# Reading a minibinder interface on a MaoC-like protein

The starting design is a 67-residue minibinder that lies edge to edge with a strand of its target, a MaoC-like domain-containing protein from Chloroflexota.

Target sequence: MAQLFWDDVEVGMEIPPYKKAVTLMELNRYAGANEEFVLIHMDRDYSQKVARLPDVIVMGNLKYAYLSNMMINWIGEEGTLKRLSAQYRGMDIPGPALSTEPTMICEGKVTKKYVQDGDHCIECEVWTETKEGQVTTPGSAIAILPAKS

Starting design: RRSSGESEGLPARVTVDFDRAILDIEFLEPIPQVDLVLESYIDGDDYILVIRDPDGRELARVRMPYN

Modelled complex:
């Protein structure tokens, strides 16, 4: 993806969607890699019968990481992520273990464009949504971009 | 309940708000590697969240009571 420059950004510009096929296998990998062994993310019987949830659910911190990846991929090597905030408002259910179909979509749009202390900044609204279009993880980001001038 | 980690000598500051389920990370210096690793666990009565880059460098941490 080509380097994004501040001069080419407009308020209302959409961030290229970052689509994830999030499966139970991916949740198990995340739990092992990060030592986050919480039963509502790993054990369907526990999640359904004890916690009274429809299924196991995706970790909030994993969704945060996906939003971070979307931003970094978009702003490029010469851009920097200044701040990322996300609220774990809704539940995301993982897809079948071997599926490659996207089950979670990270999106965003530019809400502000400004210069602060010599930094060419943008502010974005970012979020994850289900394939049905339901926003589950709203948030915001601030990035600093290179300028052409 | 809200808690911010100490930023002394670390390249980022993390804030967790359990009541609102918000995670907020402010990056105090440019981070060249893009894939963040978020490690969370319980230590006694405390929730620990550590933010690392892929090489294992600690970027931020916060410790707060977990009820």
């Amino acid at each position: 993806m080509a380097q994004l420059f501040w001069d080419d950004v407009e308020v209302g510009m959409e961030i290229p969607p970052y689509k994830k096929a999030v499966t139970l296998m991916e949740l198990n990998r995340y739990a092992g890699a990060n030592e986050e062994f919480v039963l509502i993310h790993m054990d369907r019987d526990y999640s359904q019968k004890v916690a009274r949830l429809p299924d196991v659910i995706v970790m909030g911190n994993l969704k945060y990481a996906y939003l971070s990846n979307m931003m970094i991929n978009w702003i490029g090597e010469e851009g920097t992520l200044k701040r990322l905030s996300a609220q774990y408002r809704g539940m995301d259910i993982p897809g079948p273990a071997l599926s490659t179909e996207p089950t979670m979509i990270c999106e965003g749009k530019v809400t502000k464009k400004y210069v602060q202390d010599g930094d060419h900044c943008i502010e974005c609204e970012v979020w994850t949504e289900t394939k049905e279009g339901q926003v589950t993880t709203p948030g915001s980001a601030i990035a600093i971009l290179p300028a052409k001038s | 309940r809200r808690s911010s980690g100490e930023s002394e000598g670390l390249p980022a500051r993390v804030t967790v708000d359990f009541d609102r389920a918000i995670l907020d990370i402010e990056f105090l210096e440019p981070i060249p590697q893009v894939d963040l690793v978020l490690e969370s666990y319980i230590d006694g009565d405390d929730y620990i969240l550590v933010i690392r880059d892929p090489d294992g460098r600690e970027l931020a941490r916060v410790r707060m009571p977990y009820n």

The binder's third strand pairs through backbone hydrogen bonds, with A21, L23, I25 and F27 meeting target Y88, A86, L84 and K82 respectively. Binder L23 and I25 rest against Y64 on a target helix, while binder D24 forms a salt bridge with target R83. From the fourth strand, binder L38 reaches target Y30, N61 and Y64.

Every structure and binding effect here is a computed estimate, presumably a reasonable one, and none has been measured. Each mutant is built from the incumbent, the best design so far, and compared with it. Substitution positions always refer to the binder.

## 1. Positions 4 and 39

What happens with S to T at position 4 and E to R at position 39?

Result: The mutant is expected to enhance affinity greatly and becomes the incumbent. Position 4, in the first strand, makes no lasting target contact with either residue. In the fourth strand, R39 leans on target N34 as E39 did and adds a salt bridge to target E35, while binder S40 loses its hydrogen bond to target E36. A positive charge beside these acidic residues is the likelier source of the gain, although neither substitution is tested alone.

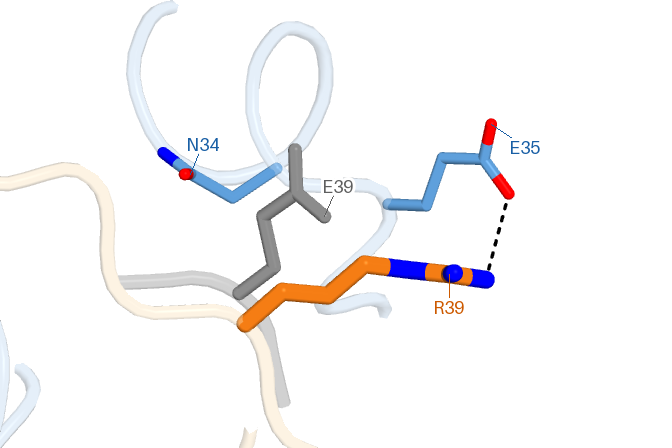
E to R at position 39 beside target N34 and E35, with the old side chain gray, the new one orange and target residues blue. The close-ups each come from a single predicted structure, whose polar contacts are dashed; the text goes by what most predictions agree on, which may be fewer bonds.

## 2. Position 34

How does V to T at position 34 fare?

Result: It ranks higher and is carried forward. This loop residue only grazes target I72 before and after, but its neighbors gain contacts. The backbone of binder I31 hydrogen-bonds to target T80, binder Q33 bonds to the backbone of target I72, and binder D35 settles against target N69. The loop may simply sit better. The gain comes even though binder R39 loses its salt bridge.

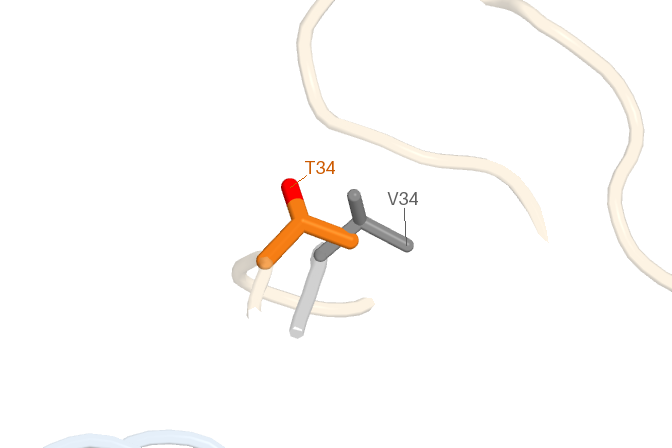
V to T at position 34, with no target residue near enough to show.

## 3. Positions 26 and 34

What follows from E to P at position 26 with T to M at position 34?

Result: The pair is predicted to diminish binding sharply and is discarded. Binder E26 lies against target R83 in the incumbent, but the mutant cannot be placed reliably on the target. Proline lacks a backbone NH and tends to distort strands, so it may disrupt the pairing edge. A contribution from the methionine in the loop cannot be excluded.

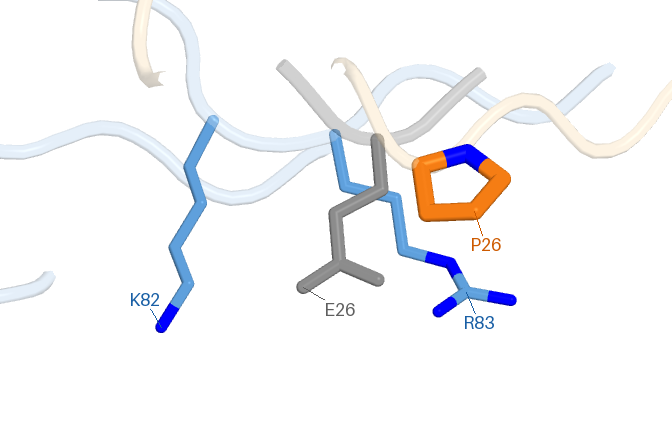
E to P at position 26, near target K82 and R83.

## 4. Positions 23 and 38

Does L to I at both positions 23 and 38 make a difference?

Result: The change is predicted to be neutral, so the incumbent stays. Binder I23 keeps the backbone pairing with target A86 and the contact with Y64, and also reaches Y88. Binder I38 still fits against target N61, Y64 and A65, and its backbone bonds to N34 as well as Y30. Both strand sites appear to accept a differently branched hydrophobe of equal size.

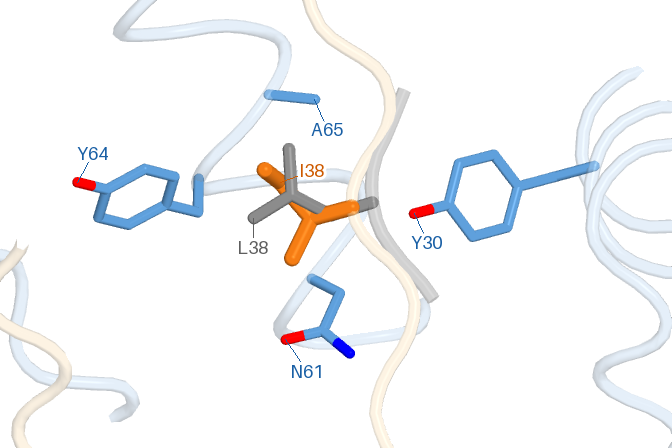
L to I at position 38, among target Y30, N61, Y64 and A65.

## 5. Positions 24 and 36

What about D to A at position 24 together with L to N at position 36?

Result: This mutant ranks far lower and is dropped. Binder A24 still touches target S85 but cannot form the salt bridge to R83. In the loop, L36 rests on target I72 and bonds through its backbone to N69, whereas N36 only brushes A65 and N69. Binder D35 gains a hydrogen bond to target N69, but the bonds from binder I31 and R52 to target T80 and N34 disappear. Either substitution could be responsible.

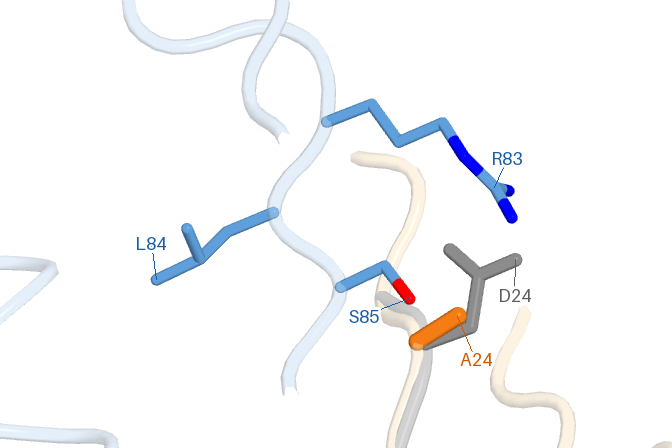
D to A at position 24, beside target R83, L84 and S85.

## 6. Position 36

What does L to T at position 36 do by itself?

Result: It is expected to reduce affinity severely, and leucine is kept. Binder T36 skims target A65, S68 and N69, losing both the contact with I72 and the backbone bond to N69. Binder I31 releases target T80, and binder Q33 shifts its bond from the backbone of target I72 to that of G79. Leucine probably anchors the loop on the helix in a way that shorter, polar side chains cannot, which would fit the asparagine mutant too.

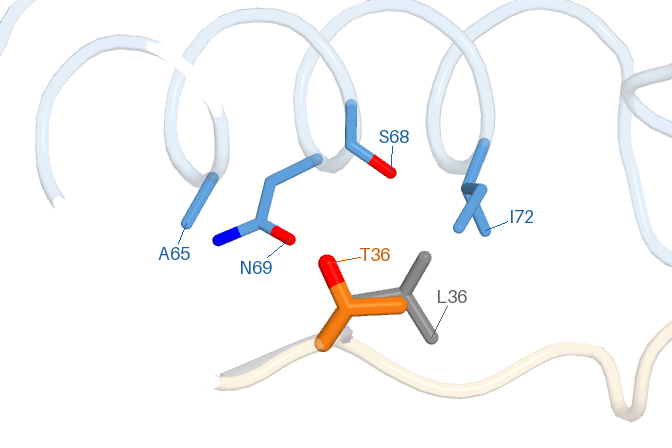
L to T at position 36, facing target A65, S68, N69 and I72.

## 7. Position 29

Does E to G at position 29 matter?

Result: No real change in affinity is predicted, and the substitution is not kept. Neither residue at this loop position holds a contact with the target, so removing the side chain apparently costs little. Binder I31 comes to rest on target I72 without a clear benefit.

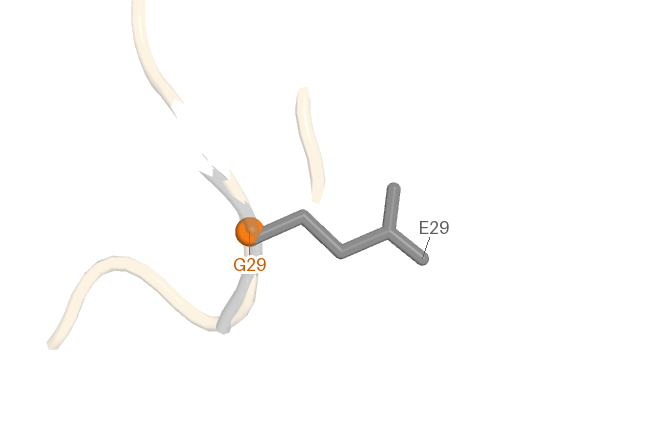
E to G at position 29, with no target residue within drawing range.

## 8. Position 34

How does the loop take T to F at position 34?

Result: The mutant ranks level with the incumbent, which remains in place. The ring fits against target S68, I72 and L81, far more contact than threonine makes. Binder P30 also meets target T80, and binder R39 regains its salt bridge. However, binder I31 loses its bond to target T80, and binder Q33 lets go of target I72 and E77. The gains and losses may cancel.

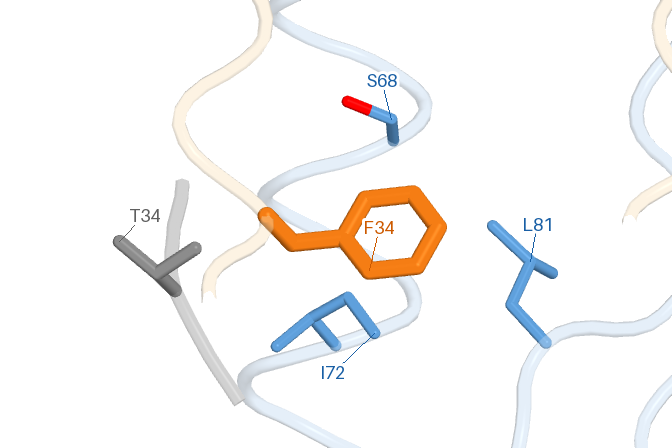
T to F at position 34, with target S68, I72 and L81.

## 9. Position 30

What is the effect of P to I at position 30?

Result: It is expected to hurt binding, so proline stays. Isoleucine makes fuller contact with target T80, but the hydrogen bonds from binder I31 and Q33 to target T80 and I72 are lost. Proline's rigidity may hold this loop in a useful shape, which could be worth more than the extra packing.

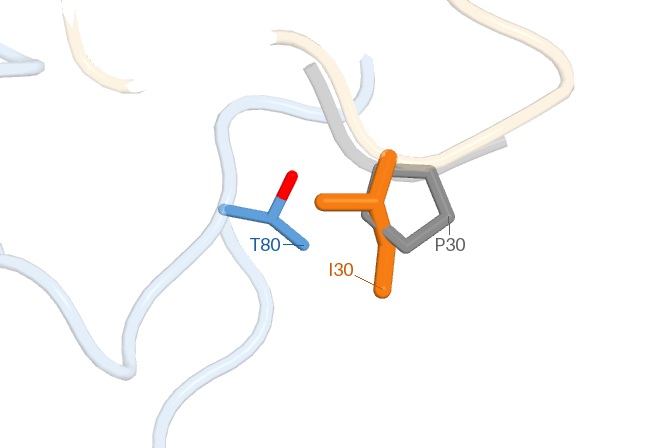
P to I at position 30, next to target T80.

## 10. Position 24

Where does D to Q at position 24 leave the design?

Result: Predicted binding is essentially unchanged, and the incumbent stands. Glutamine gives up the salt bridge but lies along target R83 and S85. Meanwhile, the backbone of binder I25 bonds to target Y64, and binder I31 contacts target I72. A negative charge therefore seems dispensable here when another polar side chain covers the same surface.

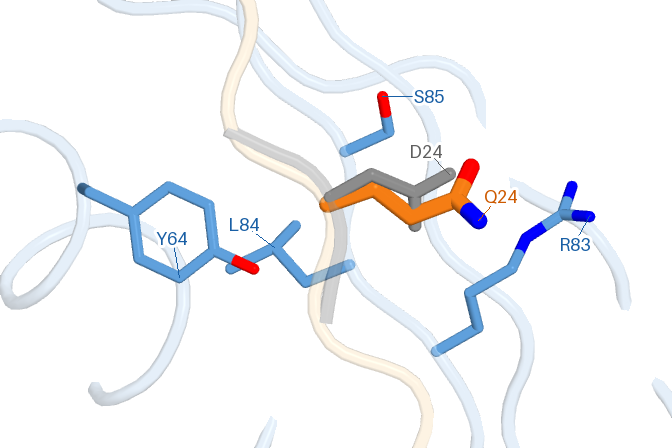
D to Q at position 24, near target Y64, R83, L84 and S85.

## 11. Positions 26 and 31

What comes of E to D at position 26 plus I to L at position 31?

Result: The combination is predicted to be deleterious and is set aside. Binder D26 keeps its contact with target R83 and adds a salt bridge, and binder P30 meets target T80. Binder L31, though, loses the backbone bond to target T80 and only grazes I72. A disturbed loop may outweigh the new charge pair, but aspartate is also a poorer strand former than glutamate.

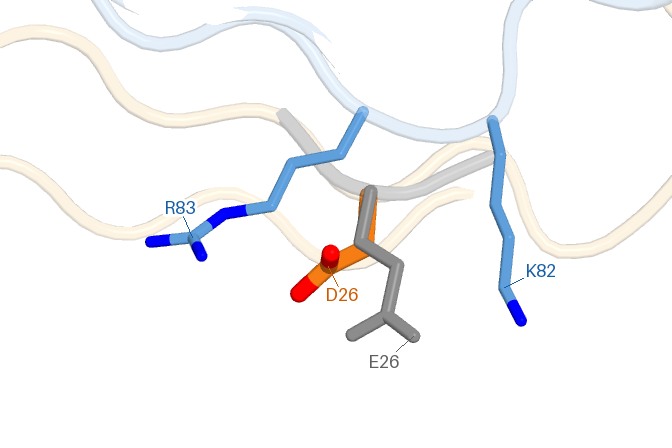
E to D at position 26, alongside target K82 and R83.

## 12. Position 64

How does M to L at position 64 compare?

Result: It is predicted to boost binding, and this mutant becomes the incumbent. Neither side chain, in the binder's sixth strand, has a stable target contact. Binder I31 gains contact with target I72, but that also happens in neutral mutants, so the contacts do not explain the gain. An effect on the binder's own fold is possible.

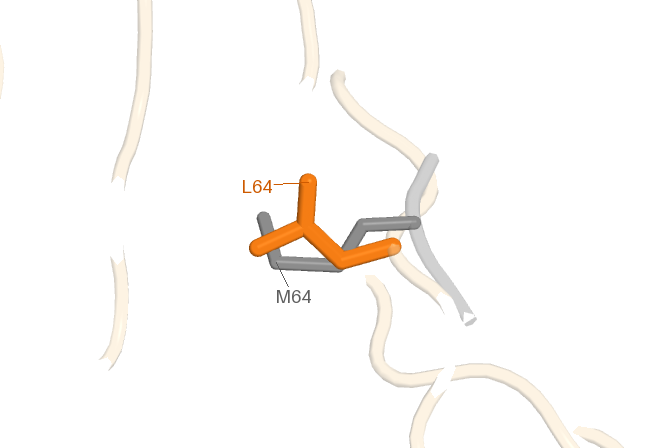
M to L at position 64, with no target residue close enough to appear.

## 13. Position 25

What happens on substituting I to Y at position 25?

Result: The mutant ranks much lower, and isoleucine is retained. Binder I25 pairs with the backbone of target L84 and presses against Y64, whereas the tyrosine mutant has no dependable modelled position on the target. The larger ring probably crowds this space at the center of the paired strand.

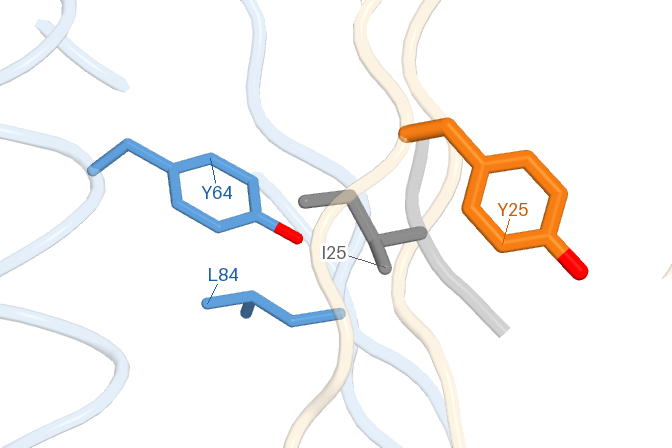
I to Y at position 25, overlaid on the incumbent's pose, with target Y64 and L84.

## 14. Positions 22 and 52

How do I to S at position 22 and R to H at position 52 play out?

Result: Together they are expected neither to help nor to hurt, and they are not adopted. Binder S22 touches target Q87 as isoleucine did, while H52, in the fifth strand, loses arginine's hydrogen bond to target N34. Binder A21 and Y47 gain contacts with target Y88 and N61, and binder R20, V37 and L38 lose contacts with target Q87, Y30 and N34. Neither original side chain appears essential.

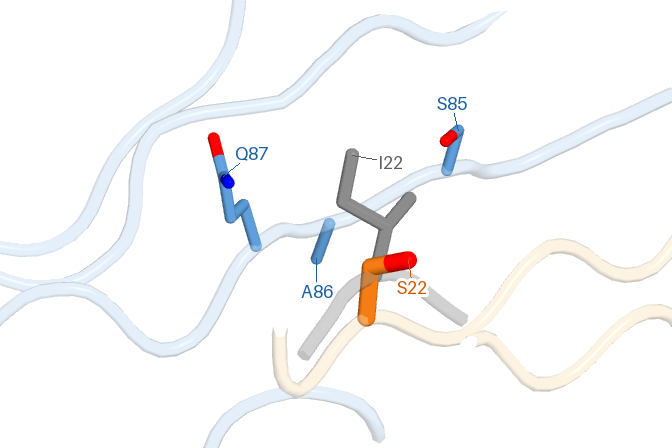
I to S at position 22, by target S85, A86 and Q87.

## 15. Positions 23 and 52

What about L to I at position 23, now with R to K at position 52?

Result: This pair ranks about the same, leaving the incumbent in place. Binder I23 again keeps its contacts and adds target Y88, and K52 preserves the hydrogen bond to target N34. Binder L38 slips off target A65. Both substitutions conserve the side chain's chemistry, which plausibly explains the tolerance.

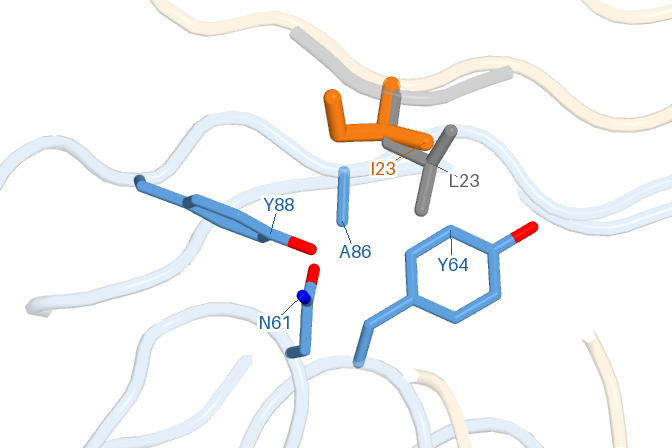
L to I at position 23, among target N61, Y64, A86 and Y88.

## 16. Positions 24 and 34

What follows from D to L at position 24 with T to F at position 34?

Result: The mutant is expected to reduce affinity and is passed over. Binder L24 covers target R83 and S85 without a salt bridge, and F34 again meets target S68, I72 and L81. Binder A21, I25 and R39 gain contacts, but binder E26 leaves target R83, and binder I31 leaves target I72 and T80. Since F34 was neutral on an earlier incumbent, suspicion falls on a hydrophobe beside polar target residues, though the combination may matter.

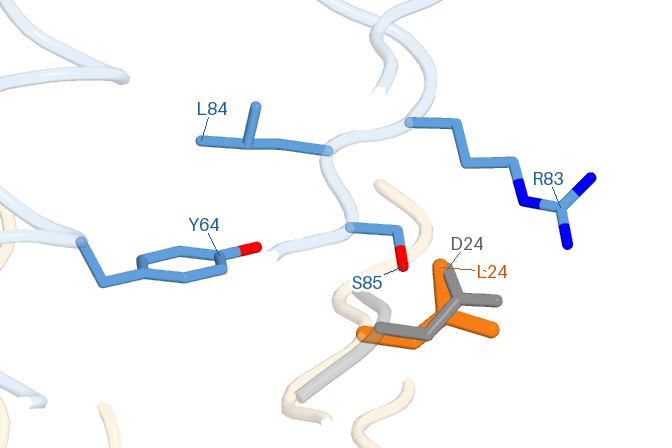
D to L at position 24, near target Y64, R83, L84 and S85.

## 17. Positions 27 and 38

How does the design respond to F to D at position 27 and L to M at position 38?

Result: The pair is predicted to be strongly deleterious and is rejected. In the incumbent, F27 lies on target L81 and K82, and L38 sits against target N61, Y64 and A65. The mutant's placement is too uncertain to read contacts from. Putting a charge where a ring meets target L81 is the more drastic change and the likelier cause, but methionine is not tested separately.

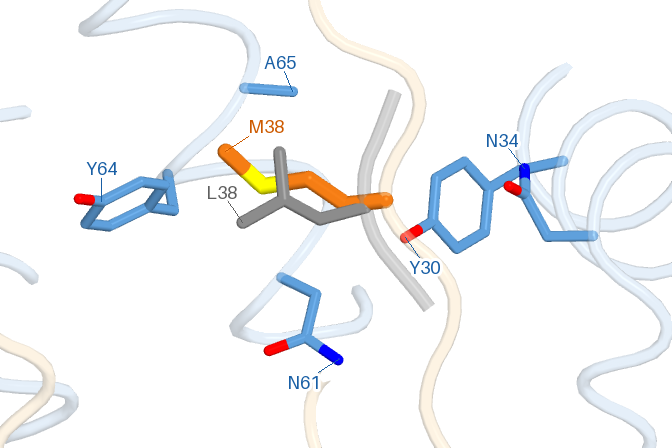
L to M at position 38, with target Y30, N34, N61, Y64 and A65.

## 18. Position 24

What does D to G at position 24 bring?

Result: It is predicted to diminish binding, so aspartate remains. Glycine loses the salt bridge to target R83 and only brushes Y64, L84 and S85, although the backbone of binder I25 gains a bond to target Y64. Because glutamine manages without the salt bridge, the cost more likely comes from lost side-chain contact or a more flexible strand.

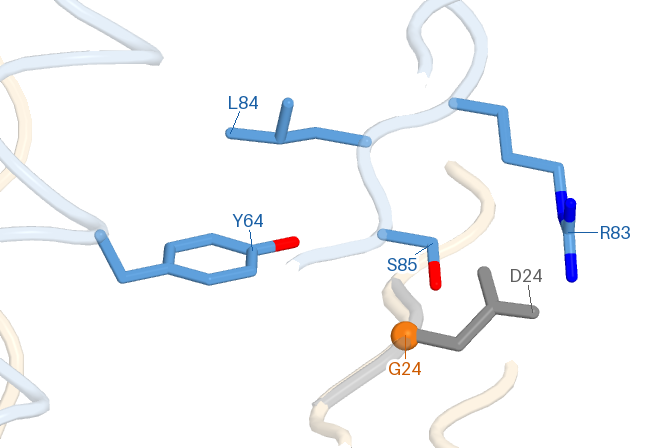
D to G at position 24, beside target Y64, R83, L84 and S85.

## 19. Position 22

Does I to V at position 22 change the picture?

Result: The substitution is predicted to be neutral and is not carried forward. Valine rests on target Q87 just as isoleucine does. Together with the serine mutant, this suggests that the site asks little of its side chain.

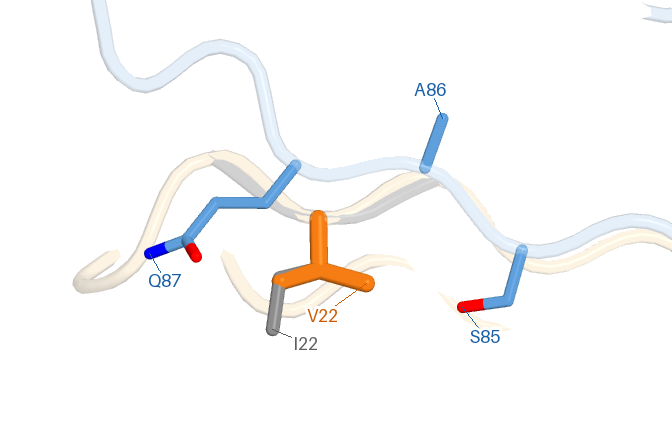
I to V at position 22, next to target S85, A86 and Q87.

## The best design and what the target wants

The best design is mutant 12, which carries S to T at position 4, V to T at position 34, M to L at position 64 and E to R at position 39. It ranks far higher than the start, and its interface is modelled with confidence.

Final design: RRSTGESEGLPARVTVDFDRAILDIEFLEPIPQTDLVLRSYIDGDDYILVIRDPDGRELARVRLPYN

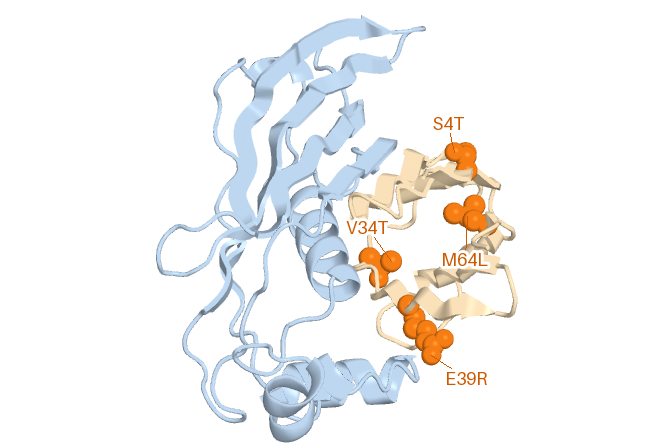
The final complex, with the target pale blue, the binder pale orange and side chains that differ from the start as orange spheres.

The predictions favor an unbroken binder strand from position 21 to 27, paired with the target from K82 to Y88. They favor leucine or isoleucine at 23 and isoleucine at 25 against target Y64, and phenylalanine at 27 against target L81. Position 24 does best with a polar side chain, aspartate or glutamine, beside target R83 and S85.

Along the target's helices, the predictions favor leucine at binder position 36 against target I72, and leucine or isoleucine at 38 against target N61, Y64 and A65. Arginine at 39 appears to suit the acidic patch at target E35 and E36, although its salt bridge does not persist. The connecting loop does well with P30, I31 and T34, and leucine is preferred at 64, away from the interface. Binder positions 22, 29 and 52 seem forgiving.

The predictions argue against tyrosine at 25, glycine at 24, a short polar residue at 36 and replacing the proline at 30 with isoleucine. With less certainty, since they come only in pairs, proline at 26, aspartate at 27 and leucine at 24 are also best avoided.